# Nanobody variants against an RND transporter from an unclassified betaproteobacterium

Target, RND transporter (possibly one domain of the full sequence): MTATIAAFAFLVLASGSIHGAEGEAHKGQGTVNRVDANAGKVNLTHGPISSLKWPGMTMDFAVKDKQGLAKLKAGQKVEFKVAEQGKGQYVITEIAPVK

Binder, starting nanobody and first incumbent: QVQLVESGGGPVEAGGSLRLSCAASGRTFGISVMAWFRQAPGKEREFLSVLHWRYGIRSIADSVKGRFTMSRDPAKITVYLQMNGLKPEDTAVYYCAASTDPRYTIDSYSEDYDDWGQGTQVTVSS

Predicted complex (target, then binder):
């Protein structure tokens, strides 16, 4: 009695990203030093962002939604979320005043 | 006293690729960011890309996004500019620059950089 096992599926799984550039969001807090709303940029002095292993830094950020910058001014304390967009490119996806 | 040396330039046909390198030497301890600029004949220096050395934060100018990629060698103080899909308008002298100010993590001006290389010529023929 001959048993034939004839069940195989060749599925070549491409191990790669099928999504765009959006990484997981990382929460931060800081103070606005300067806003360039037309360019969609903000300079922040922020505290540590432990999920990225970043210390407190002063740096420029691009902001995804430029309209979120309209309510911000120098000296404003903010909470924000930053996500990796492409290799090493970080963009603020949410930013708001801290009450 | 930081010395920056660019290499990898040369002639290339349109549609081709080049990889530029910039090696830093000397008193490199204080380098926070390294950047690529270019200057075409008769034009001002144009910002292309910047990389924050310690945390790998980078940005690329919209004019070359999707074609140019900046990277680094973690074992050396060396940055690279991978240039794909080259066009005749990419013909320029390409400069590497460095600053001790970590603020410059997106587009910046040539005046923001303390140290500059001599440049490497890229010539894209049609």

The structures and binding effects reported here were all computed; none were measured.

## Tyr55 to Trp with Ile106 to Asp

The first mutant carried Tyr55 to Trp and Ile106 to Asp, and its predicted binding to the target was weaker than that of the incumbent. In the starting nanobody, Tyr55, in CDR2, packed against target residues Trp54, Pro55 and Met57, while Ile106, in CDR3, lay against target Lys41 and Asp60. The mutant's placement on the target could not be modelled with confidence, so no replacement contacts could be read. Asp is charged where Ile was apolar, which may have cost packing, but the two mutations were not separated. The starting design remained the incumbent.

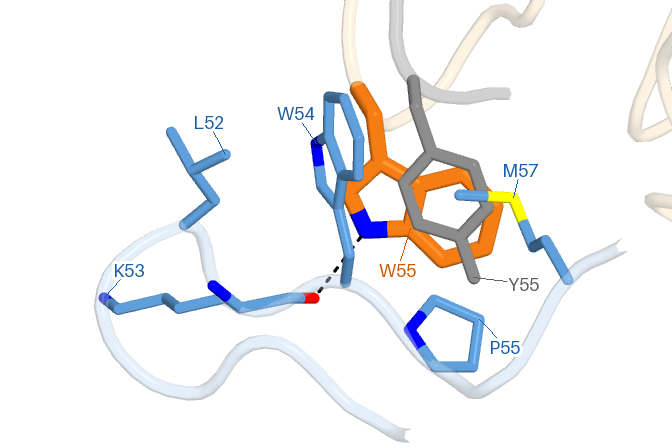
Close-up of Tyr55 to Trp, with the old binder side chain in gray, the new one in orange and target residues Trp54, Pro55 and Met57 among those in blue. The close-ups each come from a single predicted structure, whose polar contacts are dashed; the text goes by what most predictions agree on, which may be fewer bonds.

## Ile57 to Tyr with Asp107 to Trp

With Ile57 to Tyr and Asp107 to Trp, the predicted hold of the binder on the target loosened. Ile57, in CDR2, had packed on target Trp54, Met59 and Tyr90. Asp107, in CDR3, had formed a salt bridge with target Lys41. The mutant's interface was too uncertain to describe. Uncharged Trp cannot form that salt bridge, a likely part of the loss, although the share due to each mutation is unknown. The incumbent was kept.

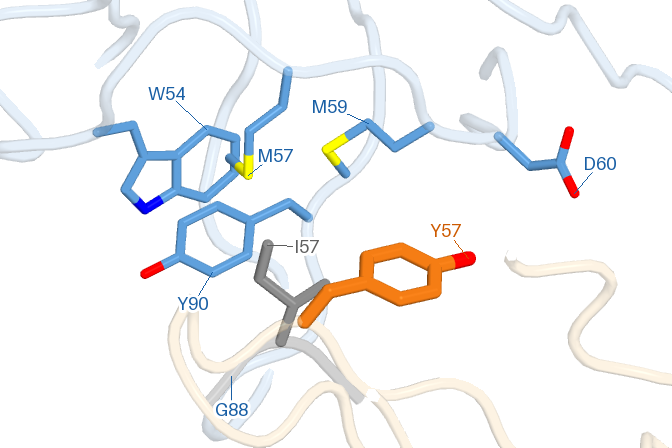
Close-up of Ile57 to Tyr, laid onto the earlier design's pose, near target residues Trp54, Met59 and Tyr90.

## Ile106 to Val

A quick pass on Ile106 to Val suggested a binding-neutral mutation, by prediction. Ile106 had packed on target Lys41 and Asp60; the contacts of Val106 could not be assigned reliably. Both side chains are apolar and Val is only slightly smaller, which probably explains the small effect. The mutation was not carried forward.

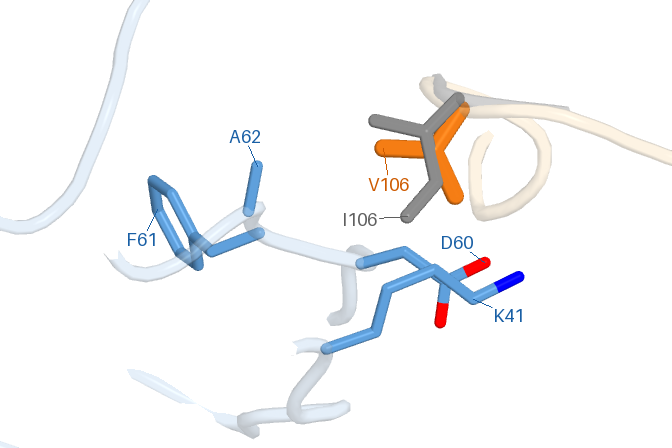
Close-up of Ile106 to Val, laid onto the earlier design's pose, near target residues Lys41 and Asp60.

## Tyr55 to Val

Entry note: the Tyr55 to Val mutant was predicted to bind the target less tightly than the incumbent. Tyr55 had offered an aromatic ring to target Trp54, Pro55 and Met57. Val has no ring and is smaller, so it probably covered this patch less well, though the model gave no dependable view of its contacts. The starting design stayed in place.

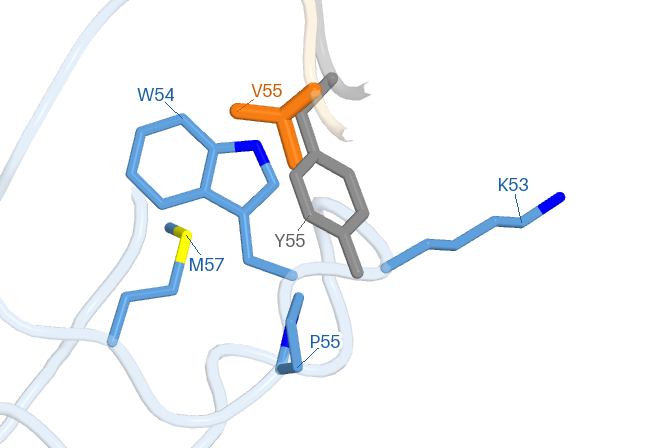
Close-up of Tyr55 to Val near target residues Trp54, Pro55 and Met57.

## Thr105 to Ile with Ile106 to Pro

It was the mutant joining Thr105 to Ile and Ile106 to Pro that was assessed next, and its predicted binding was stronger than that of the incumbent. Thr105 had packed on target Met59, and its side chain had hydrogen-bonded to the backbone of target Asp60. Ile105 instead packed on both Met57 and Met59 and paired backbone to backbone with target Thr58. Pro106 held no steady target contact, whereas Ile106 had touched Lys41 and Asp60.

The whole pose shifted. The backbone hydrogen bond of binder Arg103 moved from Asp60 to Thr58, Tyr104 came to pack on Thr58, and the side chain of Arg58 lost its hydrogen bond to the backbone of target Lys87. An apolar Ile plausibly suited the two methionines better than Thr, but the pair was not tested apart. Both mutations were carried forward in the new incumbent.

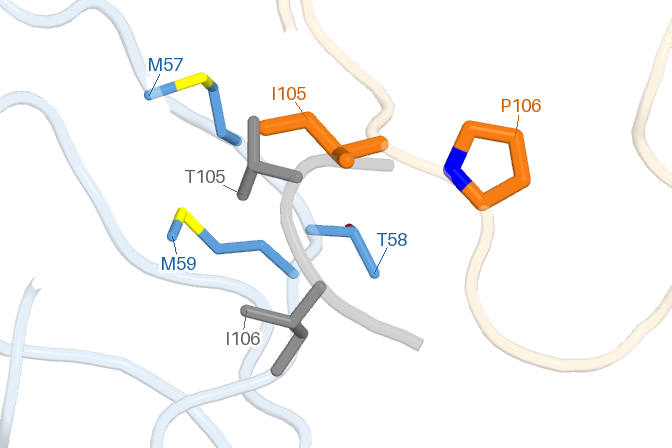
Close-up of Thr105 to Ile and Ile106 to Pro, with the old binder laid onto the new pose, near target residues Met57, Thr58 and Met59.

## Tyr104 to Gln with Pro106 to Val

With Tyr104 to Gln and Pro106 to Val, the hold of the binder on the target was predicted to tighten. Tyr104 had packed on target Thr58; Gln104 packed on Met57 and paired with Thr58 through the backbone. Pro106 had been idle, while Val106 packed on Met59 and formed backbone pairings with Thr58 and Asp60. Ser108 also gained hydrogen bonds to Asp60 from both its backbone and its side chain.

In exchange, Arg103 and Ile105 gave up their backbone bonds to Thr58, and Ile105 no longer packed on Met57. Unlike Pro, Val has a backbone NH available for hydrogen bonding, which may have helped; the contribution of each mutation remains unresolved. Both entered the new incumbent.

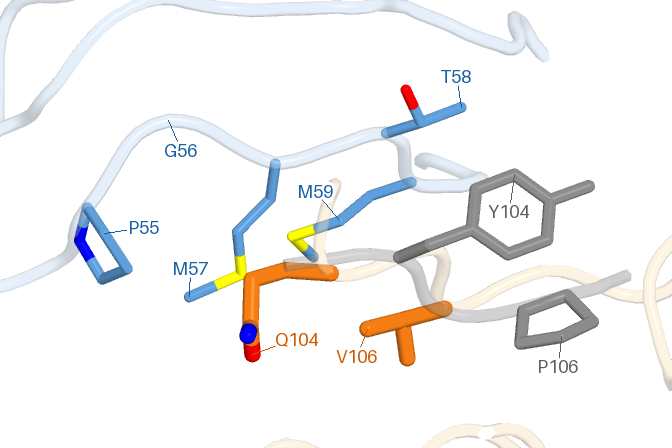
Close-up of Tyr104 to Gln and Pro106 to Val near target residues Met57, Thr58 and Met59.

## Ile57 to Val

A quick pass on Ile57 to Val pointed to a large predicted loss of binding. In the incumbent, Ile57 packed on target Trp54, Met57, Met59 and Tyr90. Val57 kept only Trp54 and Met59. Val is equally apolar but smaller, so the lost reach probably mattered. Ile57 was retained.

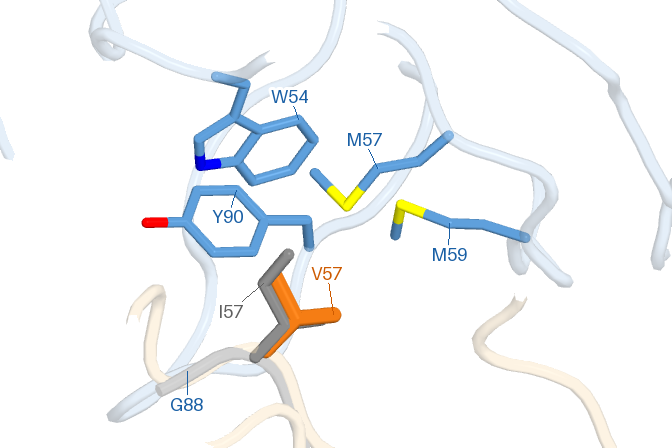
Close-up of Ile57 to Val near target residues Trp54, Met57, Met59 and Tyr90.

## Tyr55 to Val in the Gln104 and Val106 background

Entry note: in this background, the Tyr55 to Val mutant was predicted to bind the target far less tightly than the incumbent. Tyr55 had packed on target Trp54, Pro55 and Met57, whereas Val55 touched only Trp54. Gln104 also lost its packing on Met57 and its backbone pairing with Thr58. The smaller, non-aromatic side chain was probably a poor cover for this patch, as it had seemed to be in the starting design. Tyr55 was retained.

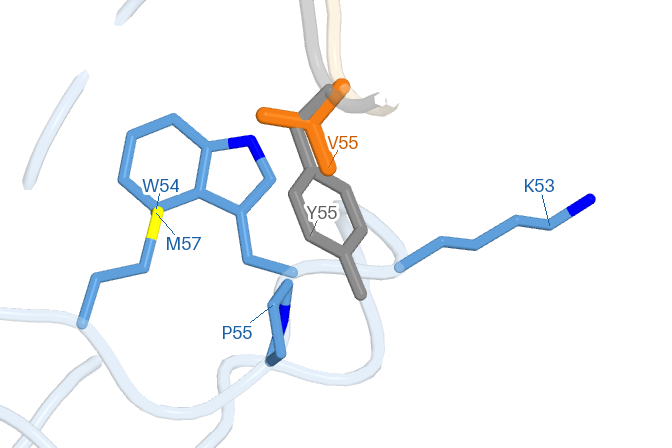
Close-up of Tyr55 to Val, with the old binder laid onto the new pose, near target residues Trp54, Pro55 and Met57.

## Tyr55 to Asn with Arg58 to Lys

It was the mutant with Tyr55 to Asn and Arg58 to Lys that was assessed here, and its predicted binding was far weaker than that of the incumbent. Tyr55 had covered target Trp54, Pro55 and Met57. Arg58, also in CDR2, had packed on target Gly88 and paired with it through the backbone. Neither replacement could be placed confidently. Asn is small and polar and brings no ring to the apolar patch, a plausible handicap, but the effect of Lys58 cannot be separated from it. The incumbent was unchanged.

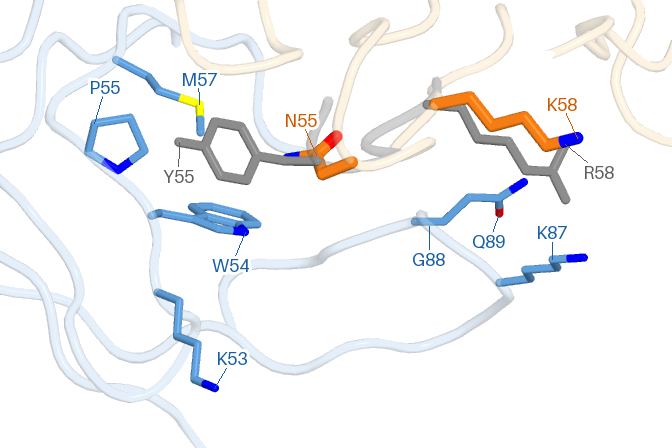
Close-up of Tyr55 to Asn and Arg58 to Lys, laid onto the earlier design's pose, near target residues Trp54, Pro55, Met57 and Gly88.

## Arg58 to Tyr

With Arg58 to Tyr, the predicted hold of the binder on the target loosened greatly. Arg58 had packed on target Gly88 and shared a backbone pairing with it; no trustworthy contact was modelled for Tyr58. Tyr is bulky but lacks the positive charge of Arg, which may matter here, although the incumbent's contacts showed no charged partner. Arg58 stayed.

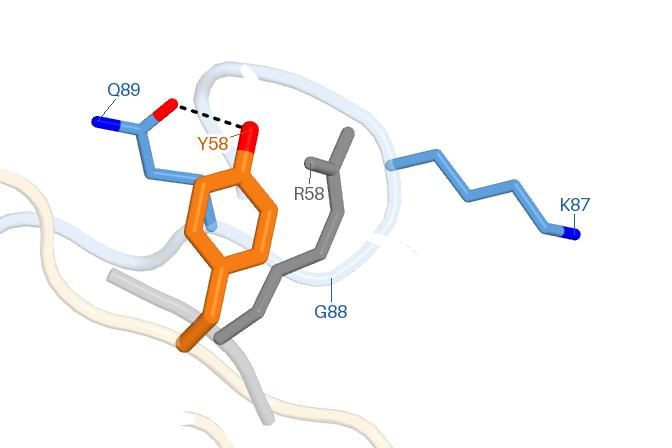
Close-up of Arg58 to Tyr near target residues Lys87, Gly88 and Gln89.

## Arg58 to Gly

A quick pass on Arg58 to Gly also indicated a large predicted loss of binding. The mutation removed the side chain that had packed on target Gly88, and the backbone pairing with that residue could no longer be modelled confidently. The missing side chain is the simplest likely reason. Arg58 again stayed.

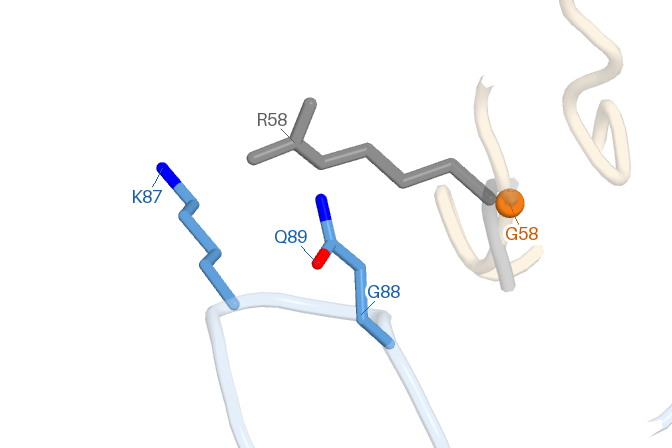
Close-up of Arg58 to Gly, laid onto the earlier design's pose, near target residues Lys87, Gly88 and Gln89.

## Val106 to Asp with Tyr109 to Phe

Entry note: the mutant with Val106 to Asp and Tyr109 to Phe was predicted to bind the target far less tightly than the incumbent. Val106 had packed on target Met59 and paired with Thr58 and Asp60 through the backbone. Tyr109, further along CDR3, had packed on target Arg34 and Asn43. The mutant gave no clear interface. A negative charge at 106, close to target Asp60, was probably unfavorable, but the effect of Phe109 was not isolated. Neither mutation was kept.

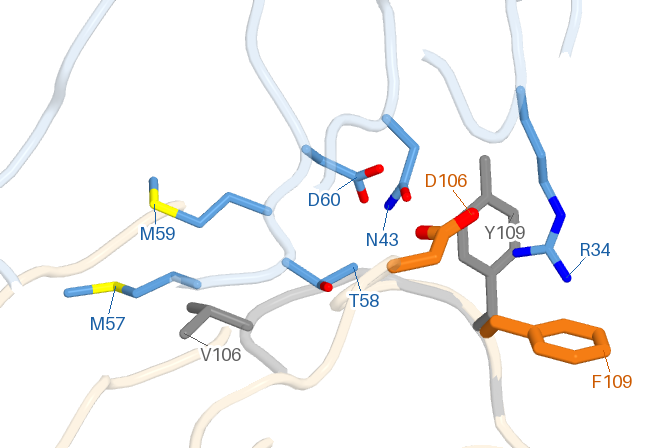
Close-up of Val106 to Asp and Tyr109 to Phe, laid onto the earlier design's pose, near target residues Arg34, Asn43, Met59 and Asp60.

## Thr100 to Ser

It was the Thr100 to Ser mutant that was assessed next, and its predicted binding was stronger than that of the incumbent. Residue 100, early in CDR3, had no steady contact with the target either before or after the mutation. The contacts therefore do not explain the gain. Ser100 was carried forward in the new incumbent.

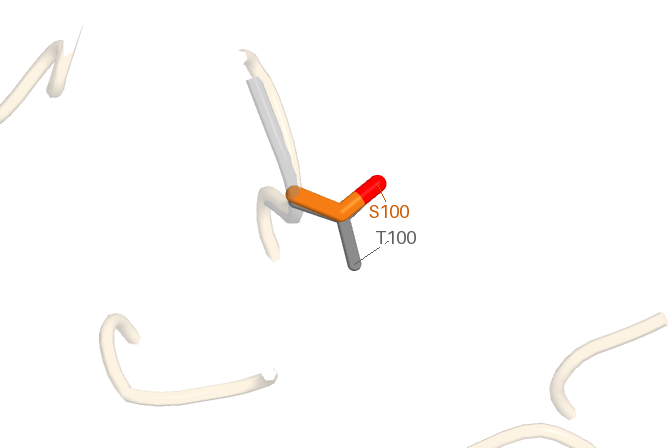
Close-up of Thr100 to Ser, with no target residue close enough to be drawn.

## Ser108 to Lys

With Ser108 to Lys, the predicted hold of the binder on the target loosened. Ser108 had hydrogen-bonded to target Asp60 through both its backbone and its side chain; Lys108 kept only the backbone bond. Val106 gained a backbone pairing with Asp60, but this evidently did not compensate. Despite its opposite charge, Lys108 was not modelled in a salt bridge with Asp60, and the lost side-chain bond probably weighed more. Ser108 was retained.

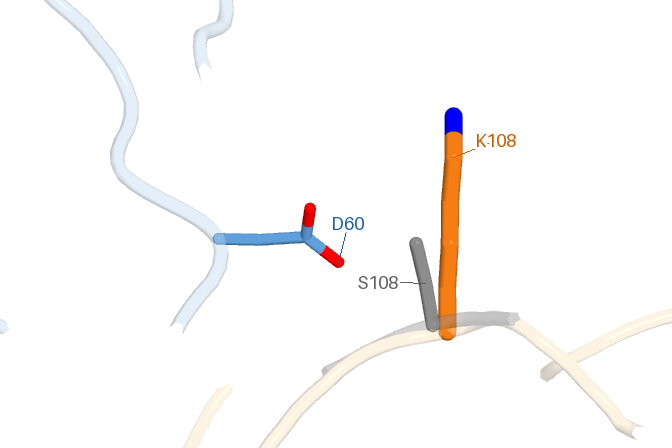
Close-up of Ser108 to Lys near target residue Asp60.

## Asp101 to Pro

A quick pass on Asp101 to Pro suggested improved binding, by prediction. Residue 101, in CDR3, touched nothing on the target in either version. Elsewhere, binder Asp112 gained a salt bridge with target Arg34, while Tyr55 lost its packing on Met57. The new salt bridge may account for some of the gain, but the contacts do not show how residue 101 brought it about. Pro101 joined the incumbent.

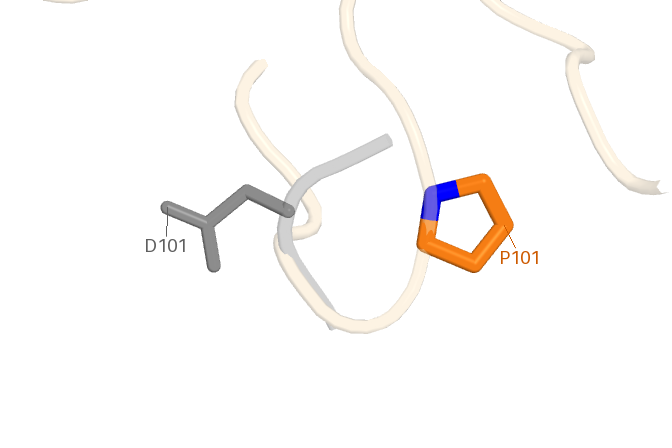
Close-up of Asp101 to Pro, with the old binder laid onto the new pose and no target residue close enough to be drawn.

## Ser32 to His with Pro102 to Arg

Entry note: the mutant with Ser32 to His and Pro102 to Arg was predicted to bind the target about as tightly as the incumbent. Ser32, in CDR1, and Pro102, in CDR3, had no steady target contacts, and neither did their replacements. That absence of contact probably explains the neutral result. Neither mutation was carried forward.

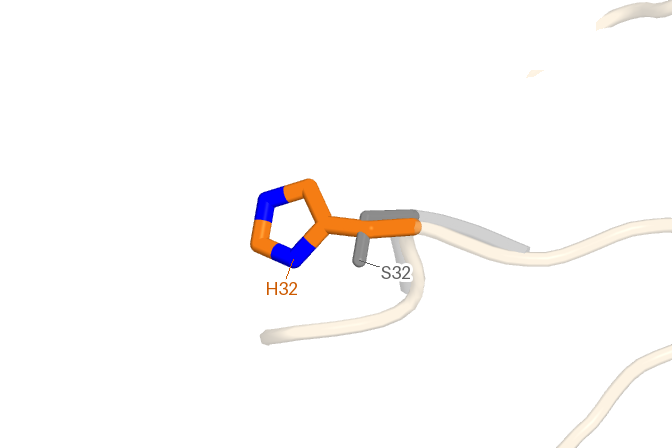
Close-up of Ser32 to His, with no target residue close enough to be drawn.

## Tyr55 to Arg with Gly56 to Phe

It was the mutant with Tyr55 to Arg and Gly56 to Phe that was assessed here, and its predicted binding was far weaker than that of the incumbent. Tyr55 had packed on target Trp54 and Pro55. Arg55 kept both, added packing on Lys53 and hydrogen-bonded through its side chain to the Lys53 backbone. Gly56 had made only marginal contact with Gly88 and Tyr90, while Phe56 packed on Lys87 and Gly88.

Other contacts changed as well. Arg58 exchanged its packing on Lys87 for a side-chain hydrogen bond to that residue's backbone, Asp107 moved from Met59 to Asp60, and Tyr109 lost Asn43. Placing positive Arg55 against positive Lys53 was probably unfavorable, though the two mutations were not separated. The incumbent stood.

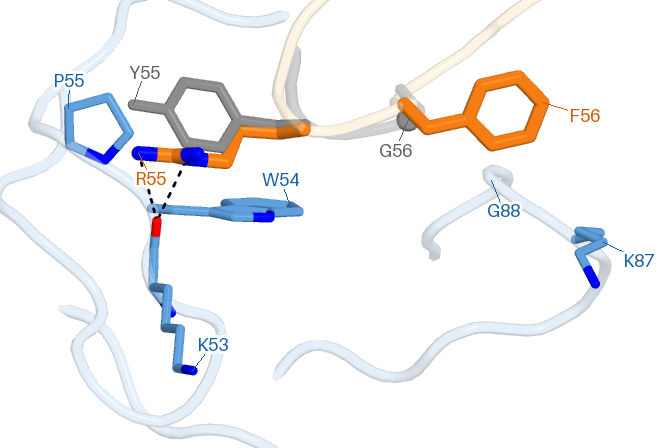
Close-up of Tyr55 to Arg and Gly56 to Phe near target residues Lys53, Trp54, Pro55, Lys87 and Gly88.

## Final design

The Asp101 to Pro mutant was the overall best, with predicted binding far stronger than that of the starting nanobody. It differed from the start by Thr100 to Ser, Asp101 to Pro, Tyr104 to Gln, Thr105 to Ile and Ile106 to Val.

Final binder: QVQLVESGGGPVEAGGSLRLSCAASGRTFGISVMAWFRQAPGKEREFLSVLHWRYGIRSIADSVKGRFTMSRDPAKITVYLQMNGLKPEDTAVYYCAASSPPRQIVDSYSEDYDDWGQGTQVTVSS

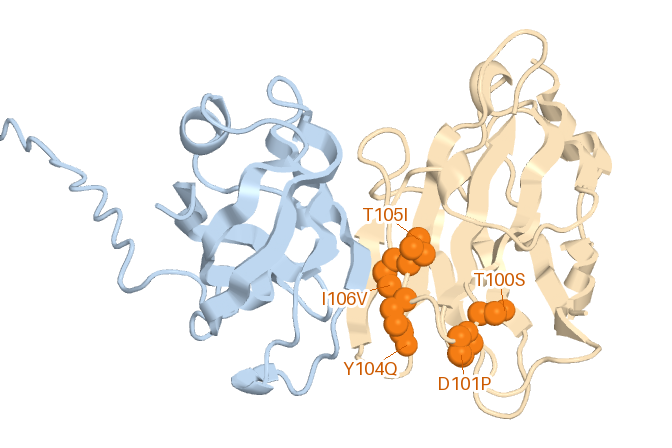
The whole final complex, with the target in pale blue, the binder in pale orange and the side chains that differ from the start shown as orange spheres.

## What this target wants from a binder

The predictions favor two cooperating loops. In CDR2, position 55 favored aromatic Tyr over target Trp54 and Pro55. Val lost there in two backgrounds; Trp, Asn and Arg lost too, but only alongside other mutations. Position 57 favored Ile, whose apolar side chain reached Trp54, Met57, Met59 and Tyr90. Shortening it to Val was costly, and Tyr lost as part of a pair. Position 58 favored Arg beside Lys87 and Gly88: Tyr and Gly each brought large losses, and Lys fell within a losing pair.

In CDR3, residues 104 to 106 lay along target Met57, Thr58 and Met59. Gln104, Ile105 and Val106 served the best design, but they arrived in pairs, so their separate values are uncertain. Position 106 tolerated Ile or Val in the starting design, while Asp there appeared only in losing pairs. Position 108 favored Ser, small and able to hydrogen-bond to Asp60. In the final model, Tyr109 packed on Arg34 and Asn43, and acidic Glu111 and Asp112 formed salt bridges with Arg34.

The predictions advise against trimming Tyr55 or Ile57, replacing Arg58, or exchanging Ser108 for Lys. They also caution, less firmly, against a positive charge at 55 near Lys53 and a negative one at 106 near Asp60. Positions without target contact still deserve attention: Ser100 and Pro101 each improved the prediction for reasons the contacts leave largely open, while changes at 32 and 102 together made little difference.